# Designing a nanobody against Kirola

The target is Kirola, from Asteroideae: MALVGKRVAQIDTKCNRDAFHRLLRYNPYDLCNVAPAHIQGCELHEGEWGAVGSILKWNWLVDGQPQHTKELIEFADENNKSITFRVLEGEIMQIYKRIAANVRADQNGENCLVTWTVEYEKINEDVPDPDSIIDFAYNLTKDIETHHLK

The starting nanobody, numbered sequentially rather than by an antibody scheme: QVQLVESGGGSVQAGGSLRLSCAASGKTDKLILLGWFRQAPGKEREGVAALNRISGGTYYADSVKGRFTVSLDNAKNTVYLQMNSLKPEDTALYYCAASRIWVEGEYFPDFIHYWGQGTQVTVSA

Folding the sequences together gives this model.
Amino acid sequence: MALVGKRVAQIDTKCNRDAFHRLLRYNPYDLCNVAPAHIQGCELHEGEWGAVGSILKWNWLVDGQPQHTKELIEFADENNKSITFRVLEGEIMQIYKRIAANVRADQNGENCLVTWTVEYEKINEDVPDPDSIIDFAYNLTKDIETHHLK
Amino acid sequence: QVQLVESGGGSVQAGGSLRLSCAASGKTDKLILLGWFRQAPGKEREGVAALNRISGGTYYADSVKGRFTVSLDNAKNTVYLQMNSLKPEDTALYYCAASRIWVEGEYFPDFIHYWGQGTQVTVSA
Repeated sequence: MALVGKRVAQIDTKCNRDAFHRLLRYNPYDLCNVAPAHIQGCELHEGEWGAVGSILKWNWLVDGQPQHTKELIEFADENNKSITFRVLEGEIMQIYKRIAANVRADQNGENCLVTWTVEYEKINEDVPDPDSIIDFAYNLTKDIETHHLK
Repeated sequence: QVQLVESGGGSVQAGGSLRLSCAASGKTDKLILLGWFRQAPGKEREGVAALNRISGGTYYADSVKGRFTVSLDNAKNTVYLQMNSLKPEDTALYYCAASRIWVEGEYFPDFIHYWGQGTQVTVSA
């Protein structure tokens, strides 16, 4: 019944809104230095850094499981500080027919409210909801916060 | 570090009401979720109600919808659970919960970063 789903999570952070979006969109190759426990690398496969339509190769770790994904920047909005990564290839597609993550940064007083939206379609009903991806997103966001406060 | 201290538990007959309170202290400025879980004897801890401190959005378990209300006093850093029309099935140890992450939908203990020690609610038939 519910093979298609969405998980939405929010984290209130001390990050600068513009710096958060810039790191994920334009300088994601730095994430291996910012959050090395979770991201081991990001390479430009096709297109240009930060461009909608470009394809990135990500090496990342979730629940101790290495992931090697090619991901399309499907959407980005400089004004709303929003970006969507759609998985085109990778181990995760063995259990998700489709999966994409949007992250947006909103101003919340002196803080930055980060919202992650994971949209997915499971290959079958035995596949768990992607709460491990939400946990990854939280920890990545926390490491970015820690790095920016240095 | 965050400390959560519950109060307001007790015994009541079915159909009665109780109001639980939870005072949060310490580094509370990044907490986005404040809420309540419960654990009945022999059962797993389950989410009851939660409130997003920033958006004001709420979550309620289906079993308590329309009977329980979660609310927040930001000035006192205190979250409340108003429990009306209590049933024997509501008998449980009620835990205050807080977290730096808010996840929409049904709540699981895995996303909770801070727990209170619990306050007992007993509803007799």

Every structure and binding verdict here is a prediction from a modeled interface, not a measurement.

## F108E+H113F

Problem: Is the F108E+H113F mutant predicted to bind Kirola more tightly than its parent, the starting nanobody?

Solution: No; predicted binding is far weaker. Both positions lie in the binder's CDR3 loop, where His113 rests against the target's Tyr138 and Phe108 makes no lasting contact. The mutant cannot be placed reliably on Kirola, and either mutation could be responsible.

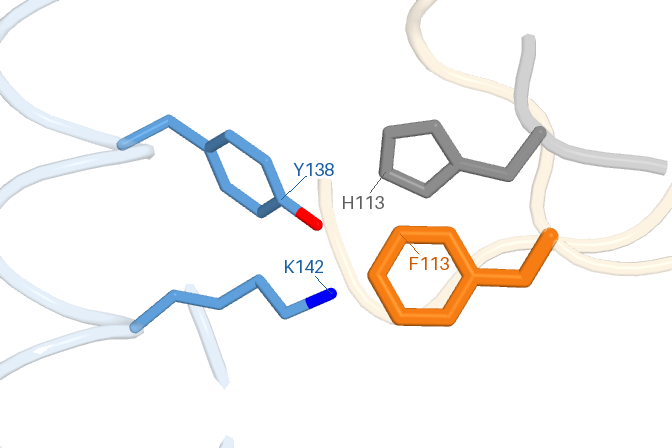
H113F near Kirola's Tyr138 and Lys142, with the old side chain gray, the new one orange and target residues blue. Only one of the repeated predictions is pictured each time, with dashes for its possible hydrogen bonds; some don't hold up in repeat predictions, and the text doesn't count them.

## I32T+W102L

Problem: Does I32T+W102L give Kirola a stronger predicted partner than the parent?

Solution: No, a much weaker one. The parent meets the target's strand residue Gln10 with both Ile32 of CDR1, which packs against it, and Trp102 of CDR3, which hydrogen-bonds to it backbone to backbone. With both side chains smaller, no convincing complex emerges.

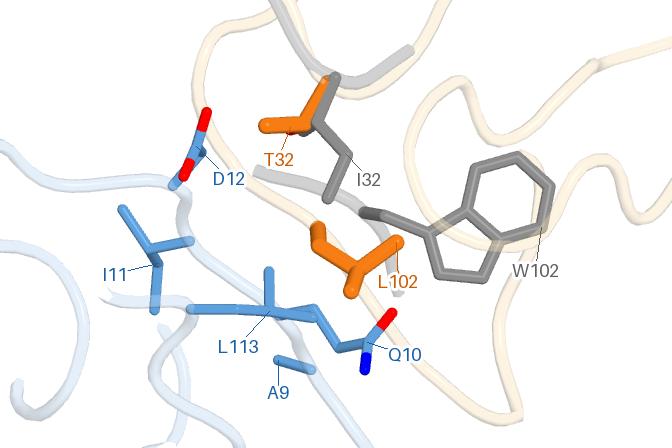
I32T+W102L, overlaid on the parent's pose, near Kirola's Ala9 through Asp12.

## I32W+F111H

Problem: What's the binding verdict on I32W+F111H?

Solution: Unfavorable: much weaker predicted binding. A bulky ring replaces Ile32 beside the target's Gln10, while a more polar ring replaces CDR3's Phe111, which lies against the target's helix at Asp131 and Ile134. The binding mode becomes uncertain, and the two effects cannot be separated.

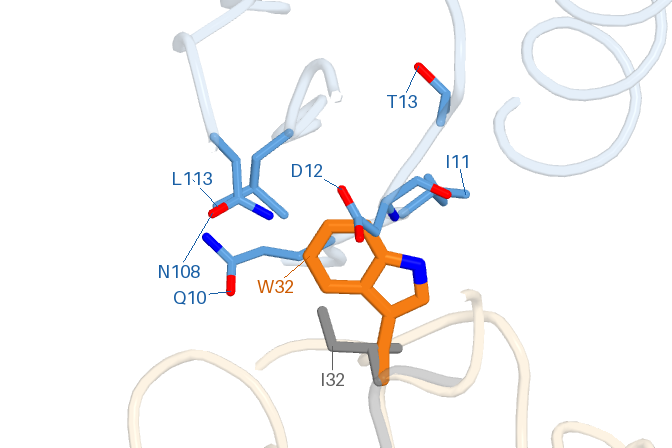
I32W, overlaid on the parent's pose, near Kirola's Gln10, Asp12 and Leu113.

## I32A

Problem: If the I32A mutant were made, would it lose grip on the target?

Solution: Yes, its grip is expected to loosen sharply. Trimming Ile32 to a methyl group is enough to leave the model without a dependable pose. Isoleucine's bulk probably matters for packing against the target's Gln10, or for supporting the binder's own loops.

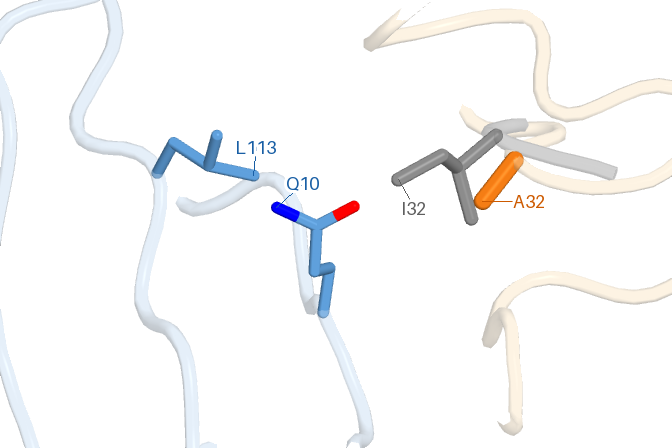
I32A beside Kirola's Gln10 and Leu113.

## W102S

Problem: Is W102S predicted to bind more tightly than the parent?

Solution: No; predicted binding falls steeply, and the docking becomes unreliable. Trp102 bonds to the target's Gln10 through its backbone, which serine also has, so that contact alone does not explain the loss. The large ring may hold CDR3 in a shape that can pair with the target's strand.

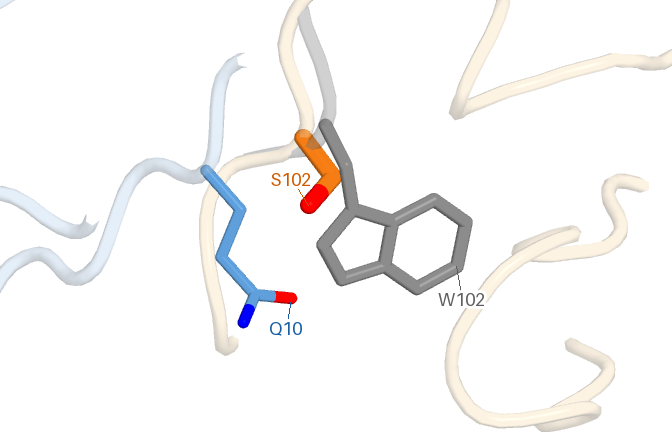
W102S beside Kirola's Gln10.

## W102F+F111Y

Problem: Does W102F+F111Y give Kirola a stronger predicted partner?

Solution: No, a far weaker one. Both swaps look conservative: binder position 102 stays aromatic by the target's Gln10, and position 111 gains only a hydroxyl by its Asp131 and Ile134. Yet no trustworthy pose remains, so keeping rings at both sites is not sufficient.

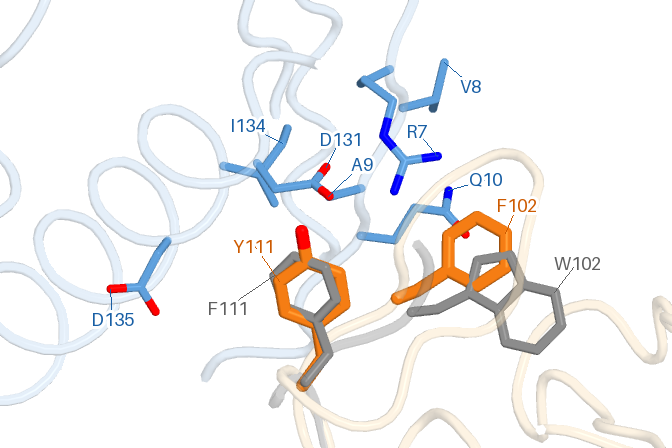
W102F+F111Y, overlaid on the parent's pose, near Kirola's Gln10, Asp131 and Ile134.

## R100E

Problem: What's the binding verdict on R100E?

Solution: Favorable: stronger predicted binding. In CDR3, Arg100 leans on the target's Tyr138 and forms a salt bridge with its Glu145. Glutamate keeps the Tyr138 packing, adds a hydrogen bond to it and pairs with Lys142 instead.

This helix offers both charges, and an acid seems the better match here. The binder's Lys30 now sits near the like-charged Lys142, a repulsion that Glu100 may soften. R100E becomes the parent.

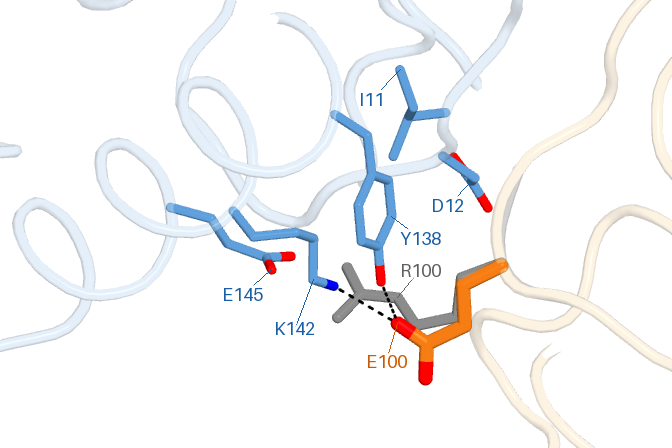
R100E near Kirola's Tyr138, Lys142 and Glu145.

## I32R

Problem: Would I32R lose grip relative to the new parent?

Solution: Yes, its modeled grip loosens greatly. A long, charged side chain replaces the isoleucine against the target's Gln10, and the nanobody finds no clear placement. Since alanine also fares badly, the site seems to need a particular hydrophobic shape, not just bulk.

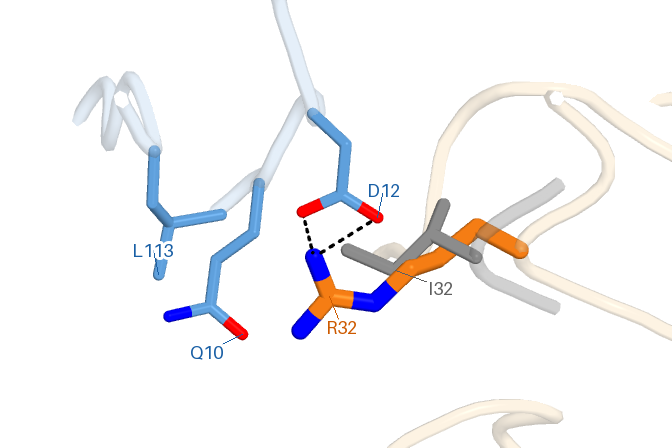
I32R near Kirola's Gln10, Asp12 and Leu113.

## I54V+D110R

Problem: Is I54V+D110R predicted to bind more tightly than the parent?

Solution: Yes, it is predicted to bind more tightly. In CDR2, Ile54 contacts the target's Asp12, and the smaller valine touches both Asp12 and Leu113. In CDR3, Asp110 has no persistent partner, whereas arginine lies along the target's Asp131 and makes a salt bridge with Asp135.

The binder's Glu106 also gains packing and a salt bridge with the target's Arg7, while its Glu104 loses a backbone hydrogen bond to that residue. A positive charge plausibly suits the acidic helix, but neither mutation is tested alone. Both join R100E in the parent.

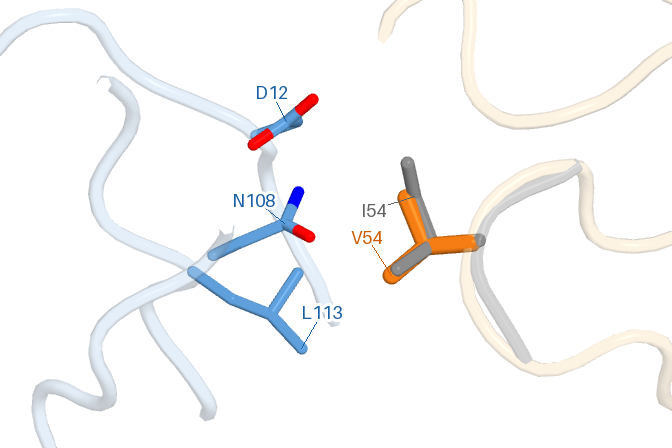
I54V near Kirola's Asp12, Asn108 and Leu113.

## F111I+H113Y

Problem: Does F111I+H113Y give Kirola a stronger predicted partner than this parent?

Solution: No, a considerably weaker one. Phe111 sits on the target's Asp131 and Ile134, but isoleucine touches Asp135 and Tyr138 instead. Tyr113 fails to keep histidine's contact with Tyr138. The binder also loses Glu100's hydrogen bond to Tyr138 and Glu106's packing on Arg7, suggesting that CDR3 has shifted.

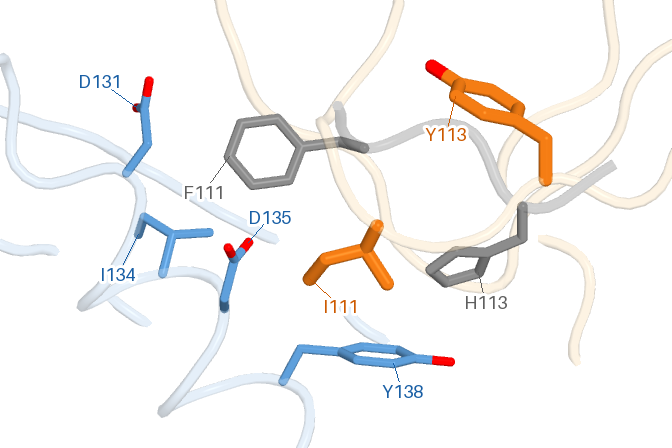
F111I+H113Y near Kirola's Asp131, Ile134, Asp135 and Tyr138.

## E104L+F111I

Problem: What's the binding verdict on E104L+F111I?

Solution: Unfavorable: far weaker predicted binding. In CDR3, Leu104 preserves glutamate's backbone hydrogen bond and packing with the target's Val8. Ile111, however, loses phenylalanine's hold on the helix, and the binder's Lys30 stops packing against the target's Lys14. F111I is the likelier cause, appearing in two poor mutants, though it is never isolated.

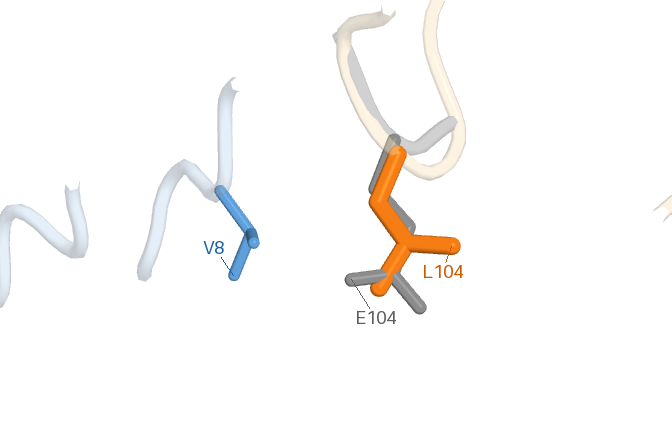
E104L beside Kirola's Val8.

## R110G+F111R

Problem: Would R110G+F111R lose grip on the target?

Solution: No, its predicted grip stays about the same. Gly110 gives up arginine's contacts with the target's Asp131 and Asp135, but Arg111 forms salt bridges with both and still packs on Ile134, as phenylalanine does. The relocated charge appears to compensate.

Elsewhere, the binder's Lys30 and Val54 lose packing on the target's Lys14 and Asp12, respectively, and Glu100 loses its hydrogen bond to Tyr138. The parent stays.

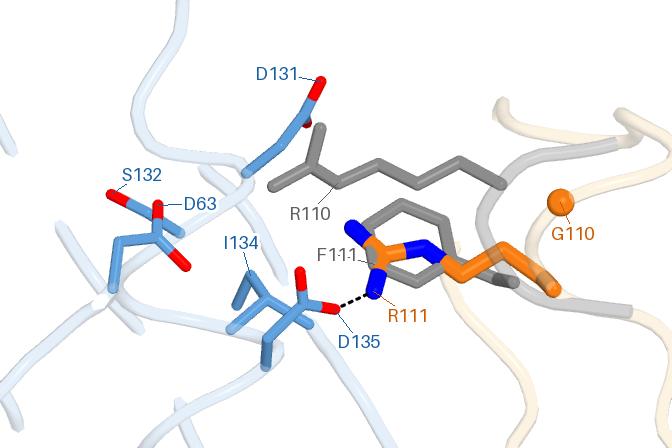
R110G+F111R near Kirola's Asp131, Ile134 and Asp135.

## I32N+V103P

Problem: Is I32N+V103P predicted to bind more tightly than the parent?

Solution: No; predicted binding is much weaker, with no well-defined pose. Asparagine puts a polar group where Ile32 meets the target's Gln10. CDR3's Val103 only grazes the target's Arg7, Val8, Ala9 and Ile134, but it lies between the strand-pairing residues 102 and 104, where proline could distort the backbone. Either change might suffice.

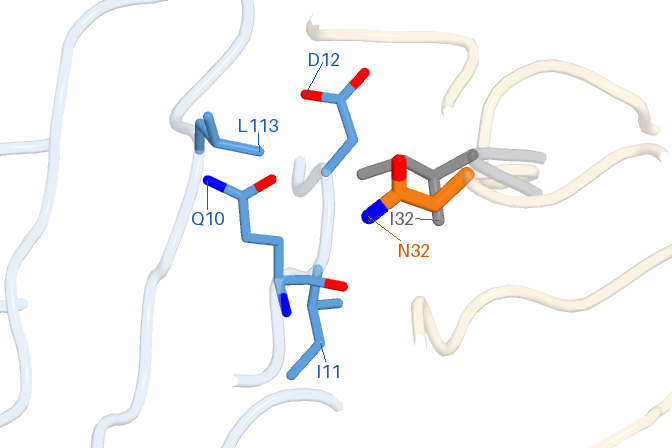
I32N, overlaid on the parent's pose, near Kirola's Gln10, Ile11 and Asp12.

## I32Q+V103Y

Problem: Does I32Q+V103Y give Kirola a stronger predicted partner?

Solution: No, a far weaker one, whose position on Kirola is unresolved. Glutamine replaces the hydrophobic packing on the target's Gln10 with a polar side chain, and tyrosine may crowd the strand and helix that Val103 brushes. Given the other losses at binder position 32, this says little about tyrosine itself.

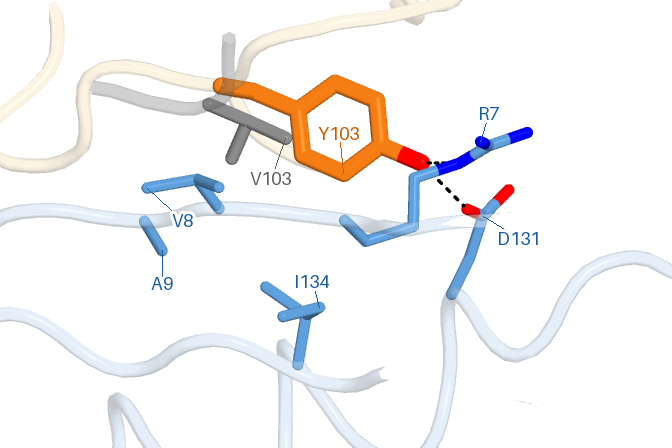
V103Y near Kirola's Arg7, Val8, Ala9 and Ile134.

## I32H+W102H

Problem: What's the binding verdict on I32H+W102H?

Solution: Unfavorable: a large drop in predicted binding. His32 still packs on the target's Gln10, and His102 keeps the backbone hydrogen bond to it. However, the binder's Asn52 loses its own hydrogen bond to Gln10, and Val54 leaves the target's Leu113. The histidines may preserve their own contacts while unsettling neighboring CDR2.

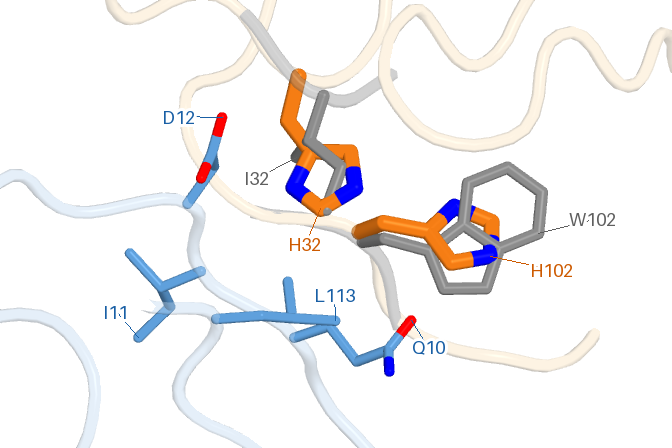
I32H+W102H near Kirola's Gln10, Asp12 and Leu113.

## The best design

The best design carries I54V+R100E+D110R. It has a confidently modeled interface and is predicted to bind far better than the starting nanobody.

Its sequence: QVQLVESGGGSVQAGGSLRLSCAASGKTDKLILLGWFRQAPGKEREGVAALNRVSGGTYYADSVKGRFTVSLDNAKNTVYLQMNSLKPEDTALYYCAASEIWVEGEYFPRFIHYWGQGTQVTVSA

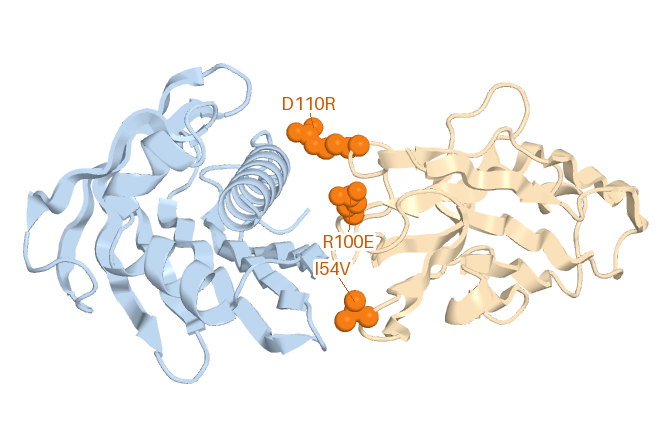
The final complex, with Kirola pale blue, the nanobody pale orange and the mutated side chains as orange spheres.

## What Kirola wants from a binder

The predictions favor a binder that grips both a strand and a helix. Along the strand, the backbones of binder residues 102 and 104 pair with Kirola's Gln10 and Val8, Ile32 and Asn52 also engage Gln10, and hydrophobic Ile101 spans Ala9, Ile11 and the helix's Tyr138. Keep isoleucine at 32 and tryptophan at 102: every mutant altering either fares far worse, including single substitutions.

Along the helix, the predictions favor matched charges: an acid at binder position 100 for Kirola's Tyr138 and Lys142, and an arginine at 110 or 111 for its Asp131 and Asp135. Position 111 seems to need a side chain that reaches the target's Ile134, as phenylalanine does and as arginine does alongside Gly110. Histidine at 113 maintains contact with Tyr138, and valine at 54 fits against Asp12 and Leu113.

On the weaker evidence of paired mutations, avoid isoleucine at binder position 111, larger aromatic rings at 113, and proline or tyrosine at 103.